# Mutating a nanobody against a Vibrio lysozyme inhibitor domain

The surface this nanobody covered was a stretch of beta strands and neighbouring loops, mixing greasy, polar and charged side chains. It belonged to a C-type lysozyme inhibitor domain-containing protein from Vibrio.

Here is the target: MKPYFLMFLPLTVAAYEPVMIACPVNEEVTVSWEVKEDSLIHKIDSNRSALQSNTYTITNKNLFGELKFQNQDGDRFTTGDIMWRENANYLYTRFAVLNGKGELMSAQVQELKNCTFD

And here is the starting nanobody: DVQLVESGGGSVQAGGSLRLSCAASGKTSSIYNVGWFRQAPGKEREGVAAGDRILDTTYYADSVKGRFTVSLDNAENTVYLQMNSLKPEDTALYYCAATTRLGPPTILEDDYDYWGQGTQVTVSS

In silico complex, binder last:
């Protein structure tokens, strides 16, 4: 009974369980991502400031450790993706910010190692 | 609650260099991103360069990439814009700006809450 029900539950329950990815940037700064069912919470933890976080809408994710996200705030449009490889303690991220005319106002690429995954 | 004061503007010949400074005072510990903007006569103000105080990431407008460098001195609450290989089209009133908005450093004017008075840069051919 229990073993068979566990086989029915794991994929559905695991699908909306949070995944926390935390990567040191330097001795003072850690960035992290909390992956929820429909949202991605990006946090920056620094001993020089309060915990800072932004919440994005997940627009696509797959079984290969990749997801796409976005946020619209007035005319400001943020979009990006993250890719991780848990076995390599690796994370790759891209951010783009566009104005209301679709012009690029920021583009950031970050590659991090020594990440931890929950 | 944050005040920004620019300095270092002036007149130079094309090909020359200038370094702009922006002294911040007040509640500066809340500032996350800083930026430089410019407005030439008869034109709208445009973003030039931006920097992040925490992650040390930057972004530059295409027109200044490779010529301008933004840097931050957190101990002195000062932001710099090093401008090299100056061209006549760089002639403008240059503004320092700051925001507490979280996120990547942008040259999006509407992200910025605090503005300096501006410093004039004139590049003669």
């Amino acid at each position: 009974m229990k073993p068979y029900f566990l086989m029915f539950l794991p994929l559905t329950v695991a699908a909306y369980e949070p995944v926390m990815i935390a990567c040191p940037v330097n001795e003072e700064v850690t960035v992290s991502w909390e992956v929820k069912e429909d949202s991605l919470i990006h946090k920056i933890d620094s001993n020089r400031s309060a915990l800072q976080s932004n919440t994005y809408t997940i627009t696509n994710k797959n079984l290969f450790g990749e997801l796409k996200f976005q946020n619209q705030d007035g005319d400001r449009f943020t979009t990006g993706d993250i890719m991780w490889r848990e076995n390599a303690n690796y994370l790759y991220t891209r951010f783009a910010v566009l104005n209301g005319k679709g012009e690029l106002m920021s583009a950031q690429v970050q590659e991090l190692k020594n990440c931890t995954f929950d | 609650d944050v005040q920004l004061v620019e300095s270092g503007g002036g007149s130079v010949q094309a090909g020359g260099s200038l370094r702009l400074s922006c002294a911040a005072s007040g509640k500066t510990s809340s500032i996350y991103n800083v930026g430089w903007f410019r407005q030439a006569p008869g034109k709208e103000r445009e973003g030039v360069a931006a920097g992040d105080r925490i992650l040390d990431t930057t972004y530059y407008a295409d027109s200044v990439k490779g010529r301008f460098t933004v840097s931050l001195d957190n101990a002195e609450n000062t932001v710099y814009l090093q401008m090299n290989s100056l061209k006549p089209e760089d002639t403008a009133l240059y503004y320092c700006a700051a925001t507490t908005r979280l996120g990547p450093p942008t040259i999006l004017e509407d992200d910025y809450d605090y503005w300096g008075q501006g410093t004039q840069v004139t590049v003669s051919s």

Every structure and binding effect you will meet was computed, and none was measured. Numbering runs sequentially along each chain, without an antibody scheme. Each variant mutated the working design, the best binder so far, and replaced it only if predicted to bind better.

## Thr106Tyr

We began in CDR3, where Thr106 rested on the target's Val97, Met105 and Ser106. Judged against the working design, the tyrosine variant's predicted hold was looser. Of those three partners it kept only Val97, although CDR2 gained hydrogen bonds to target Arg48. The ring was probably too bulky for threonine's place.

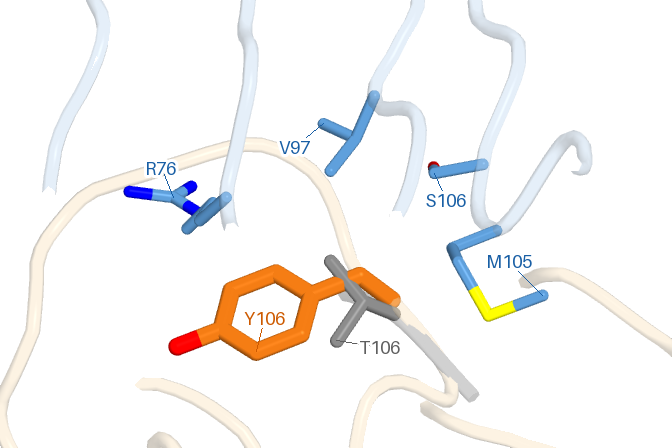
Thr106Tyr beside target Val97, Met105 and Ser106, with the old side chain gray, the new one orange and target residues blue. Dashes in these pictures mark polar contacts in a single prediction; a bond that most other predictions lack is treated as absent in the text.

## Pro104Met and Pro105Leu

In CDR3, Pro104 lay on target Phe95 and Val97, while Pro105 touched Gln108 and hydrogen-bonded through its backbone to Ser106. Introducing both mutations decreased the predicted affinity. Methionine exchanged Val97 for Tyr56 and Thr78, and leucine lost Gln108. Prolines stiffen a loop, so removing both may have loosened its fit.

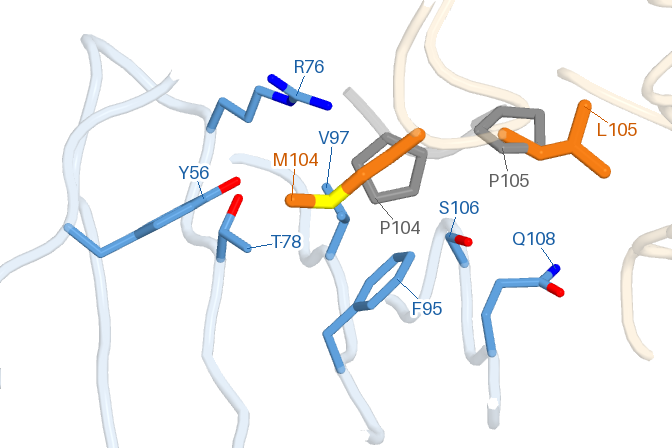
Pro104Met and Pro105Leu near target Tyr56, Phe95, Val97 and Gln108.

## Tyr59Asn and Pro104Arg

Tyr59, in CDR2, spanned target Leu104 through Ala107, and Pro104 covered Phe95 and Val97. When both changed, computed binding went down sharply. No reliable docking arrangement emerged. Polar replacements plausibly suited these greasy surfaces poorly, but neither could be blamed individually.

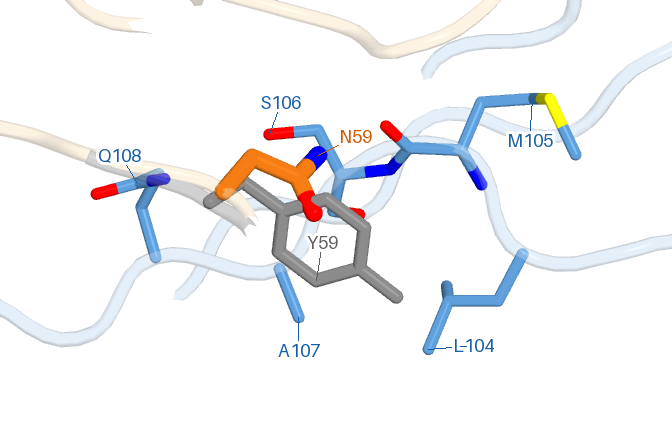
Tyr59Asn, overlaid on the earlier pose, beside target Leu104 through Gln108.

## Leu55Tyr and Ile107Trp

CDR2's Leu55 touched target Val25 and Ile44; CDR3's Ile107 lay against Met105, sharing a backbone hydrogen bond. The predicted effect of this pair was strongly unfavorable. The model could not place the binder confidently, so crowding by the larger rings remained a guess.

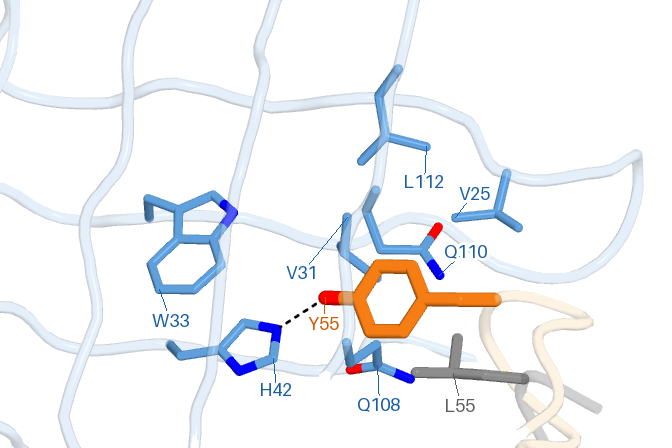
Leu55Tyr among target Val25, Val31, Trp33 and His42.

## Pro105Lys

Here Pro105, which met target Ser106 and Gln108, changed alone. Carrying lysine, the binder was predicted to bind worse than the working design. Lysine kept the Ser106 bond and added one to Gln108, but binder Thr58 lost its own bond to that glutamine. Like leucine, it gave up proline's packing and rigidity, which probably mattered.

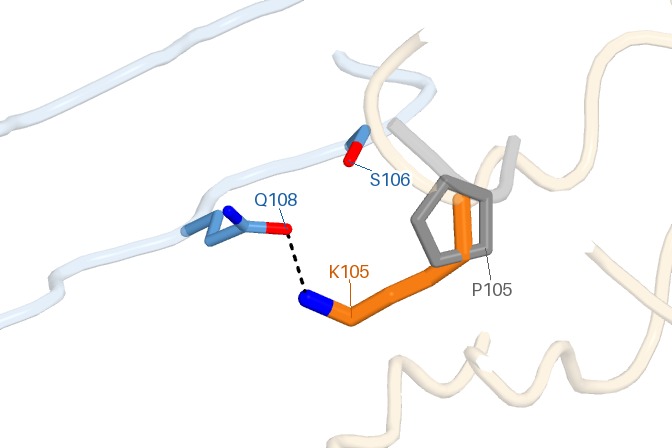
Pro105Lys with target Ser106 and Gln108.

## Leu55Trp and Thr106Tyr

Leu55 sat on target Val25 and Ile44, and Thr106 on Val97, Met105 and Ser106. With both enlarged, the modelled grip was far looser, and no trustworthy placement was found. Tyrosine alone had cost less, suggesting that tryptophan added trouble.

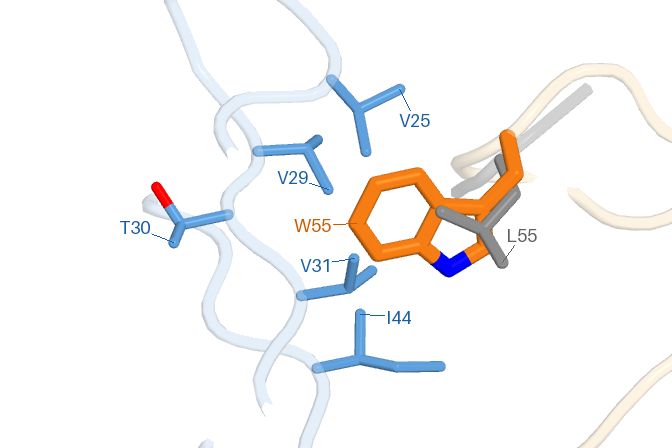
Leu55Trp, overlaid on the earlier pose, near target Val25, Val29 and Ile44.

## Tyr32Ser and Ile54Leu

Tyr32, in CDR1, only grazed target Ile44, while CDR2's Ile54 leaned on Val29. Introducing the pair left predicted affinity about unchanged. Serine brushed Gln52, and leucine settled on Ile44. One greasy contact had apparently replaced another, and we kept the starting design.

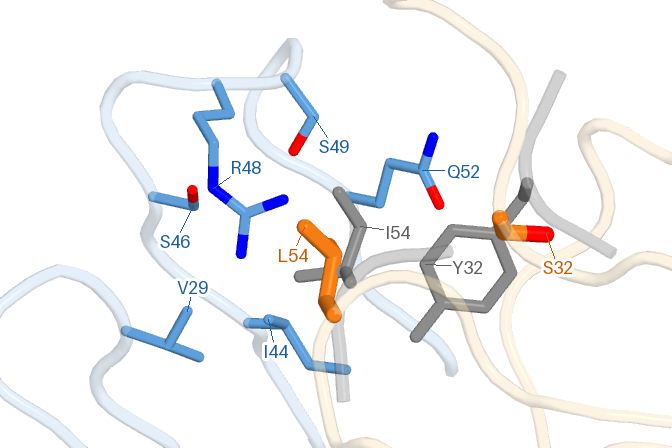
Tyr32Ser and Ile54Leu near target Val29, Ile44 and Gln52.

## Tyr59Lys

Now Tyr59, lying across target Leu104 through Ala107, changed by itself. With lysine there, expected binding dropped steeply. Lysine reached only Met105 and Ser106, and contacts around target Gln108 rearranged. A thin, charged chain evidently could not replace the broad ring.

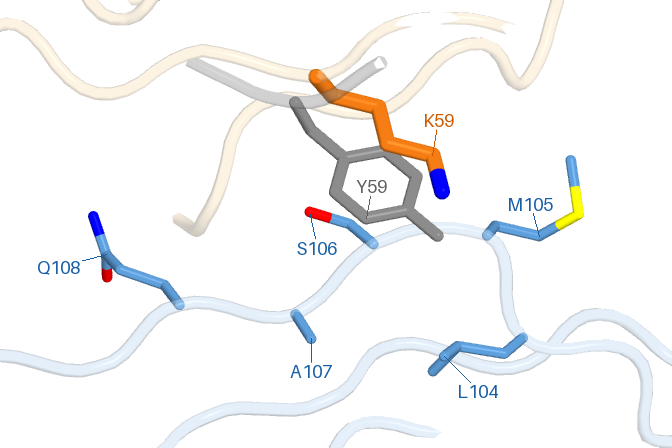
Tyr59Lys along target Leu104 through Gln108.

## Leu102Thr and Leu108Ile

Both leucines belonged to CDR3: Leu102 touched target Gln52 and Ser53, and Leu108 touched Arg76 and Met105. Together, the mutations were computed to favor binding, and this variant became the working design.

Threonine kept Gln52 and hydrogen-bonded to Asn54, while isoleucine kept Met105. Binder Ile54 also gained target Arg48 and Ser49, and binder Thr57 bonded to Gln108. A hydroxyl seemed well suited to that polar strand, though neither mutation was tested alone.

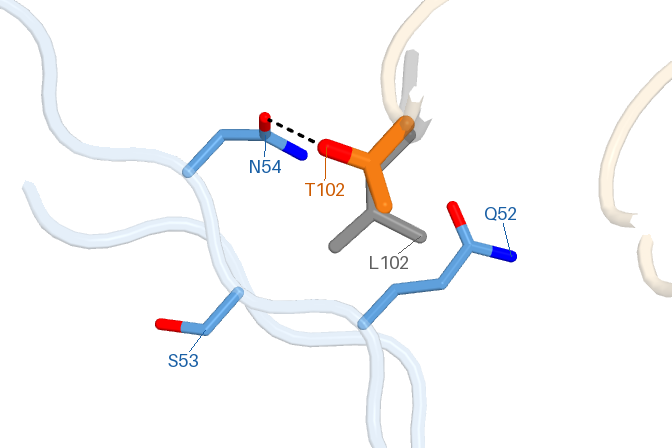
Leu102Thr beside target Gln52, Ser53 and Asn54.

## Ile108Tyr and Asp111Glu

Ile108 rested on target Met105, and Asp111, also in CDR3, formed a salt bridge with Arg76. Carrying both mutations, the binder was expected to bind much worse. Glutamate kept the bridge and tyrosine added Arg76 and Asn99, but CDR2 lost hydrogen bonds to target Gln108 and Leu104. Extra bulk may have nudged the binder out of position.

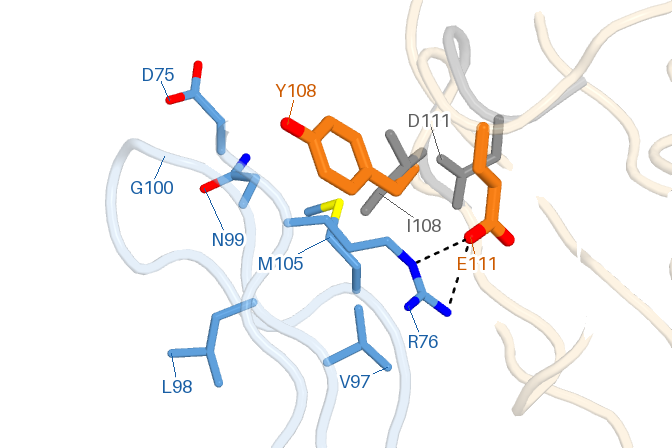
Ile108Tyr and Asp111Glu near target Arg76, Asn99 and Met105.

## Ser29Arg and Asp111Gly

CDR1's Ser29 skimmed the target's Arg48, Ser49 and Ala50 loop, while Asp111 paired with Arg76. This variant's predicted hold was far looser than the working design's. The binder shifted, and neither new residue kept a stable contact. Losing the salt bridge, or bringing positive charge near Arg48, could have been responsible.

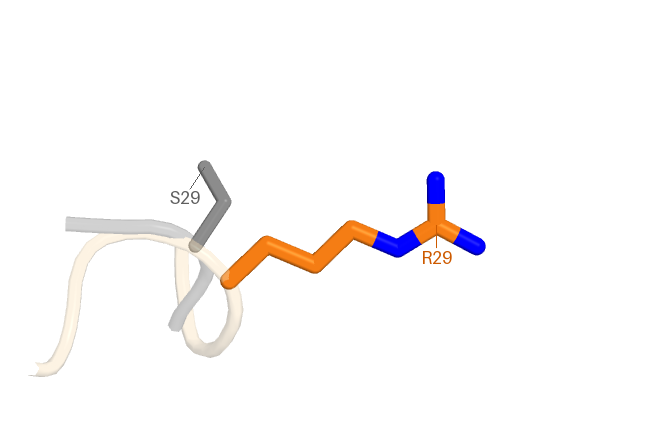
Ser29Arg, with the previous binder overlaid on the new pose and no target residue near enough to draw.

## Tyr59His and Arg101Ser

Besides its packing, Tyr59 now hydrogen-bonded to the backbone of target Leu104. CDR3's Arg101 formed a salt bridge with Asp73 and lay against the like-charged Arg76. Introducing both mutations greatly decreased modelled affinity. Histidine kept most of the packing but bonded to Ala107 instead, and serine found no lasting partner. Either the smaller ring or the missing bridge might explain the drop.

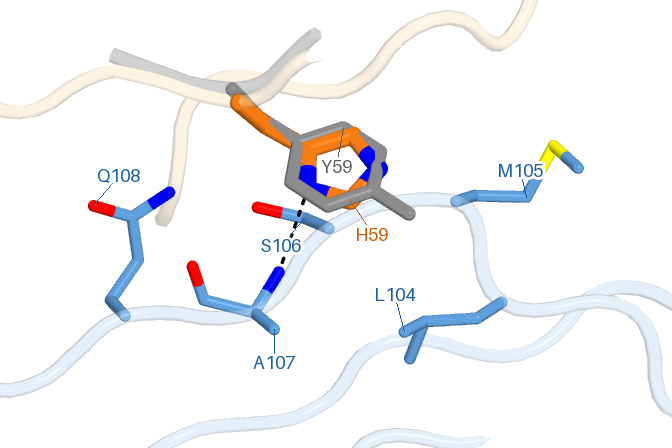
Tyr59His beside target Leu104 through Gln108.

## Tyr32Ser

In this working design, Tyr32 lay against target Ser49 and Gln52. With serine alone substituted, predicted binding stayed about level, so tyrosine remained. Serine hardly reached Gln52, while binder Ile54 picked up target Ile44. The ring apparently contributed little that could not be made up elsewhere.

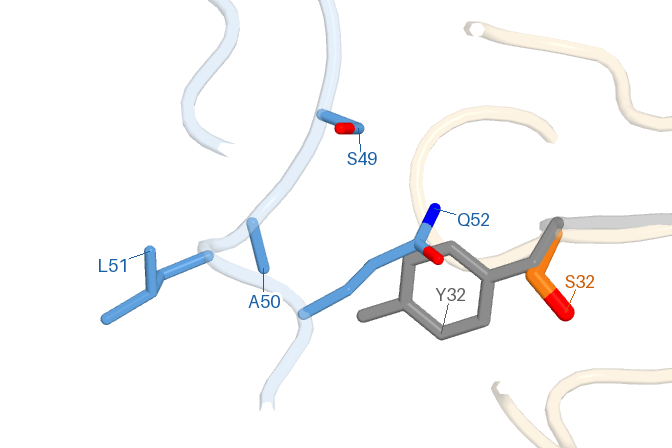
Tyr32Ser near target Ser49 through Gln52.

## Tyr59Asp

Tyr59 still covered target Leu104 through Ala107 and bonded to the Leu104 backbone. Aspartate's computed effect was strongly unfavorable, with no dependable bound arrangement. Since either charge had now fared badly, the likely need was for tyrosine's broad, uncharged surface.

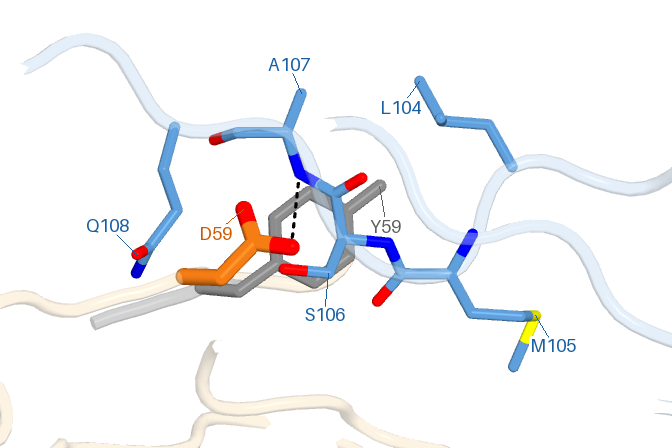
Tyr59Asp with target Leu104 through Gln108.

## Ser29Phe

Ser29 made only glancing contact with target Arg48, Ser49 and Ala50. Carrying phenylalanine, the binder was predicted to bind better, and this became the working design. The new residue packed against all three and formed a backbone hydrogen bond with Ala50, while binder Tyr32 bonded to the backbone of target Leu51. A large, uncharged ring probably filled space that serine had left open.

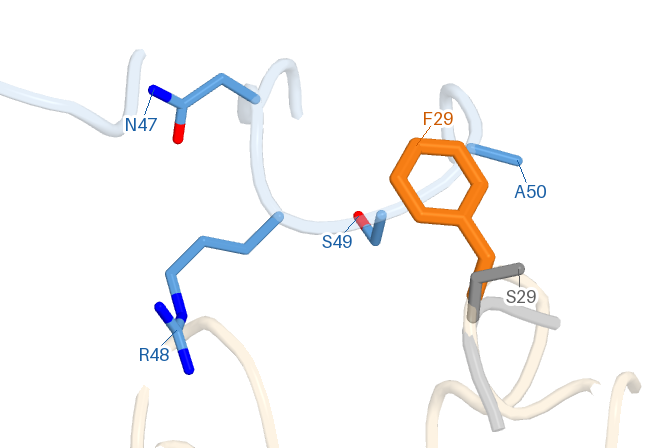
Ser29Phe beside target Asn47 through Ala50.

## Thr102Phe

Thr102 touched target Gln52 and hydrogen-bonded to Asn54. The phenylalanine variant's predicted hold was neither firmer nor looser, so threonine stayed. Phenylalanine reached His42, Lys43, Ile44, Gln52 and Ser53, bonding through its backbone to Gln52 and Asn54. However, binder Phe29 lost much of its contact with the target loop, so gains and losses seemingly cancelled.

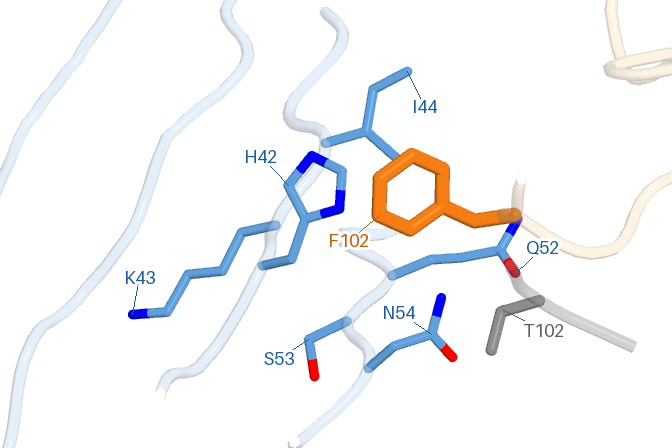
Thr102Phe among target His42 through Ile44 and Gln52 through Asn54.

## What the target wanted

The best design carried Ser29Phe, Leu102Thr and Leu108Ile. It was predicted to bind far better than the starting nanobody, with a confidently modelled interface.

Its sequence was: DVQLVESGGGSVQAGGSLRLSCAASGKTFSIYNVGWFRQAPGKEREGVAAGDRILDTTYYADSVKGRFTVSLDNAENTVYLQMNSLKPEDTALYYCAATTRTGPPTIIEDDYDYWGQGTQVTVSS

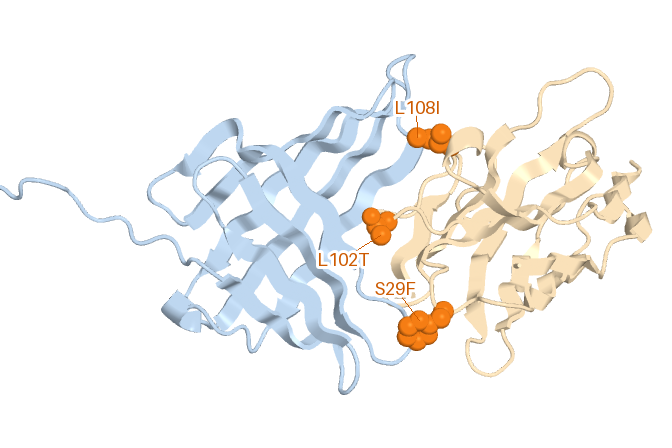
The final complex, with the target pale blue, the binder pale orange and the changed side chains as orange spheres.

So what did the predictions favor? At the centre, they favored binder Tyr59 across target Leu104 through Ala107, prolines at 104 and 105 against Phe95, Val97 and Gln108, and compact Thr106, Ile107 and Ile108 around Met105. Around that core, they favored Phe29 on the Arg48 loop and aliphatic residues at 54 and 55 near Val29 and Ile44. The salt bridges from binder Arg101 to Asp73 and from Asp111 to Arg76 looked worth keeping, though neither was tested alone. Position 32 tolerated serine, and 102 took threonine or phenylalanine, both bonding to target Asn54.

The predictions argued against charge at binder position 59, lysine at 105 and tyrosine at 106. Large rings at 55, 107 and 108 also looked risky, on evidence from paired mutations only. Added contacts were worth little when they came at the expense of existing ones.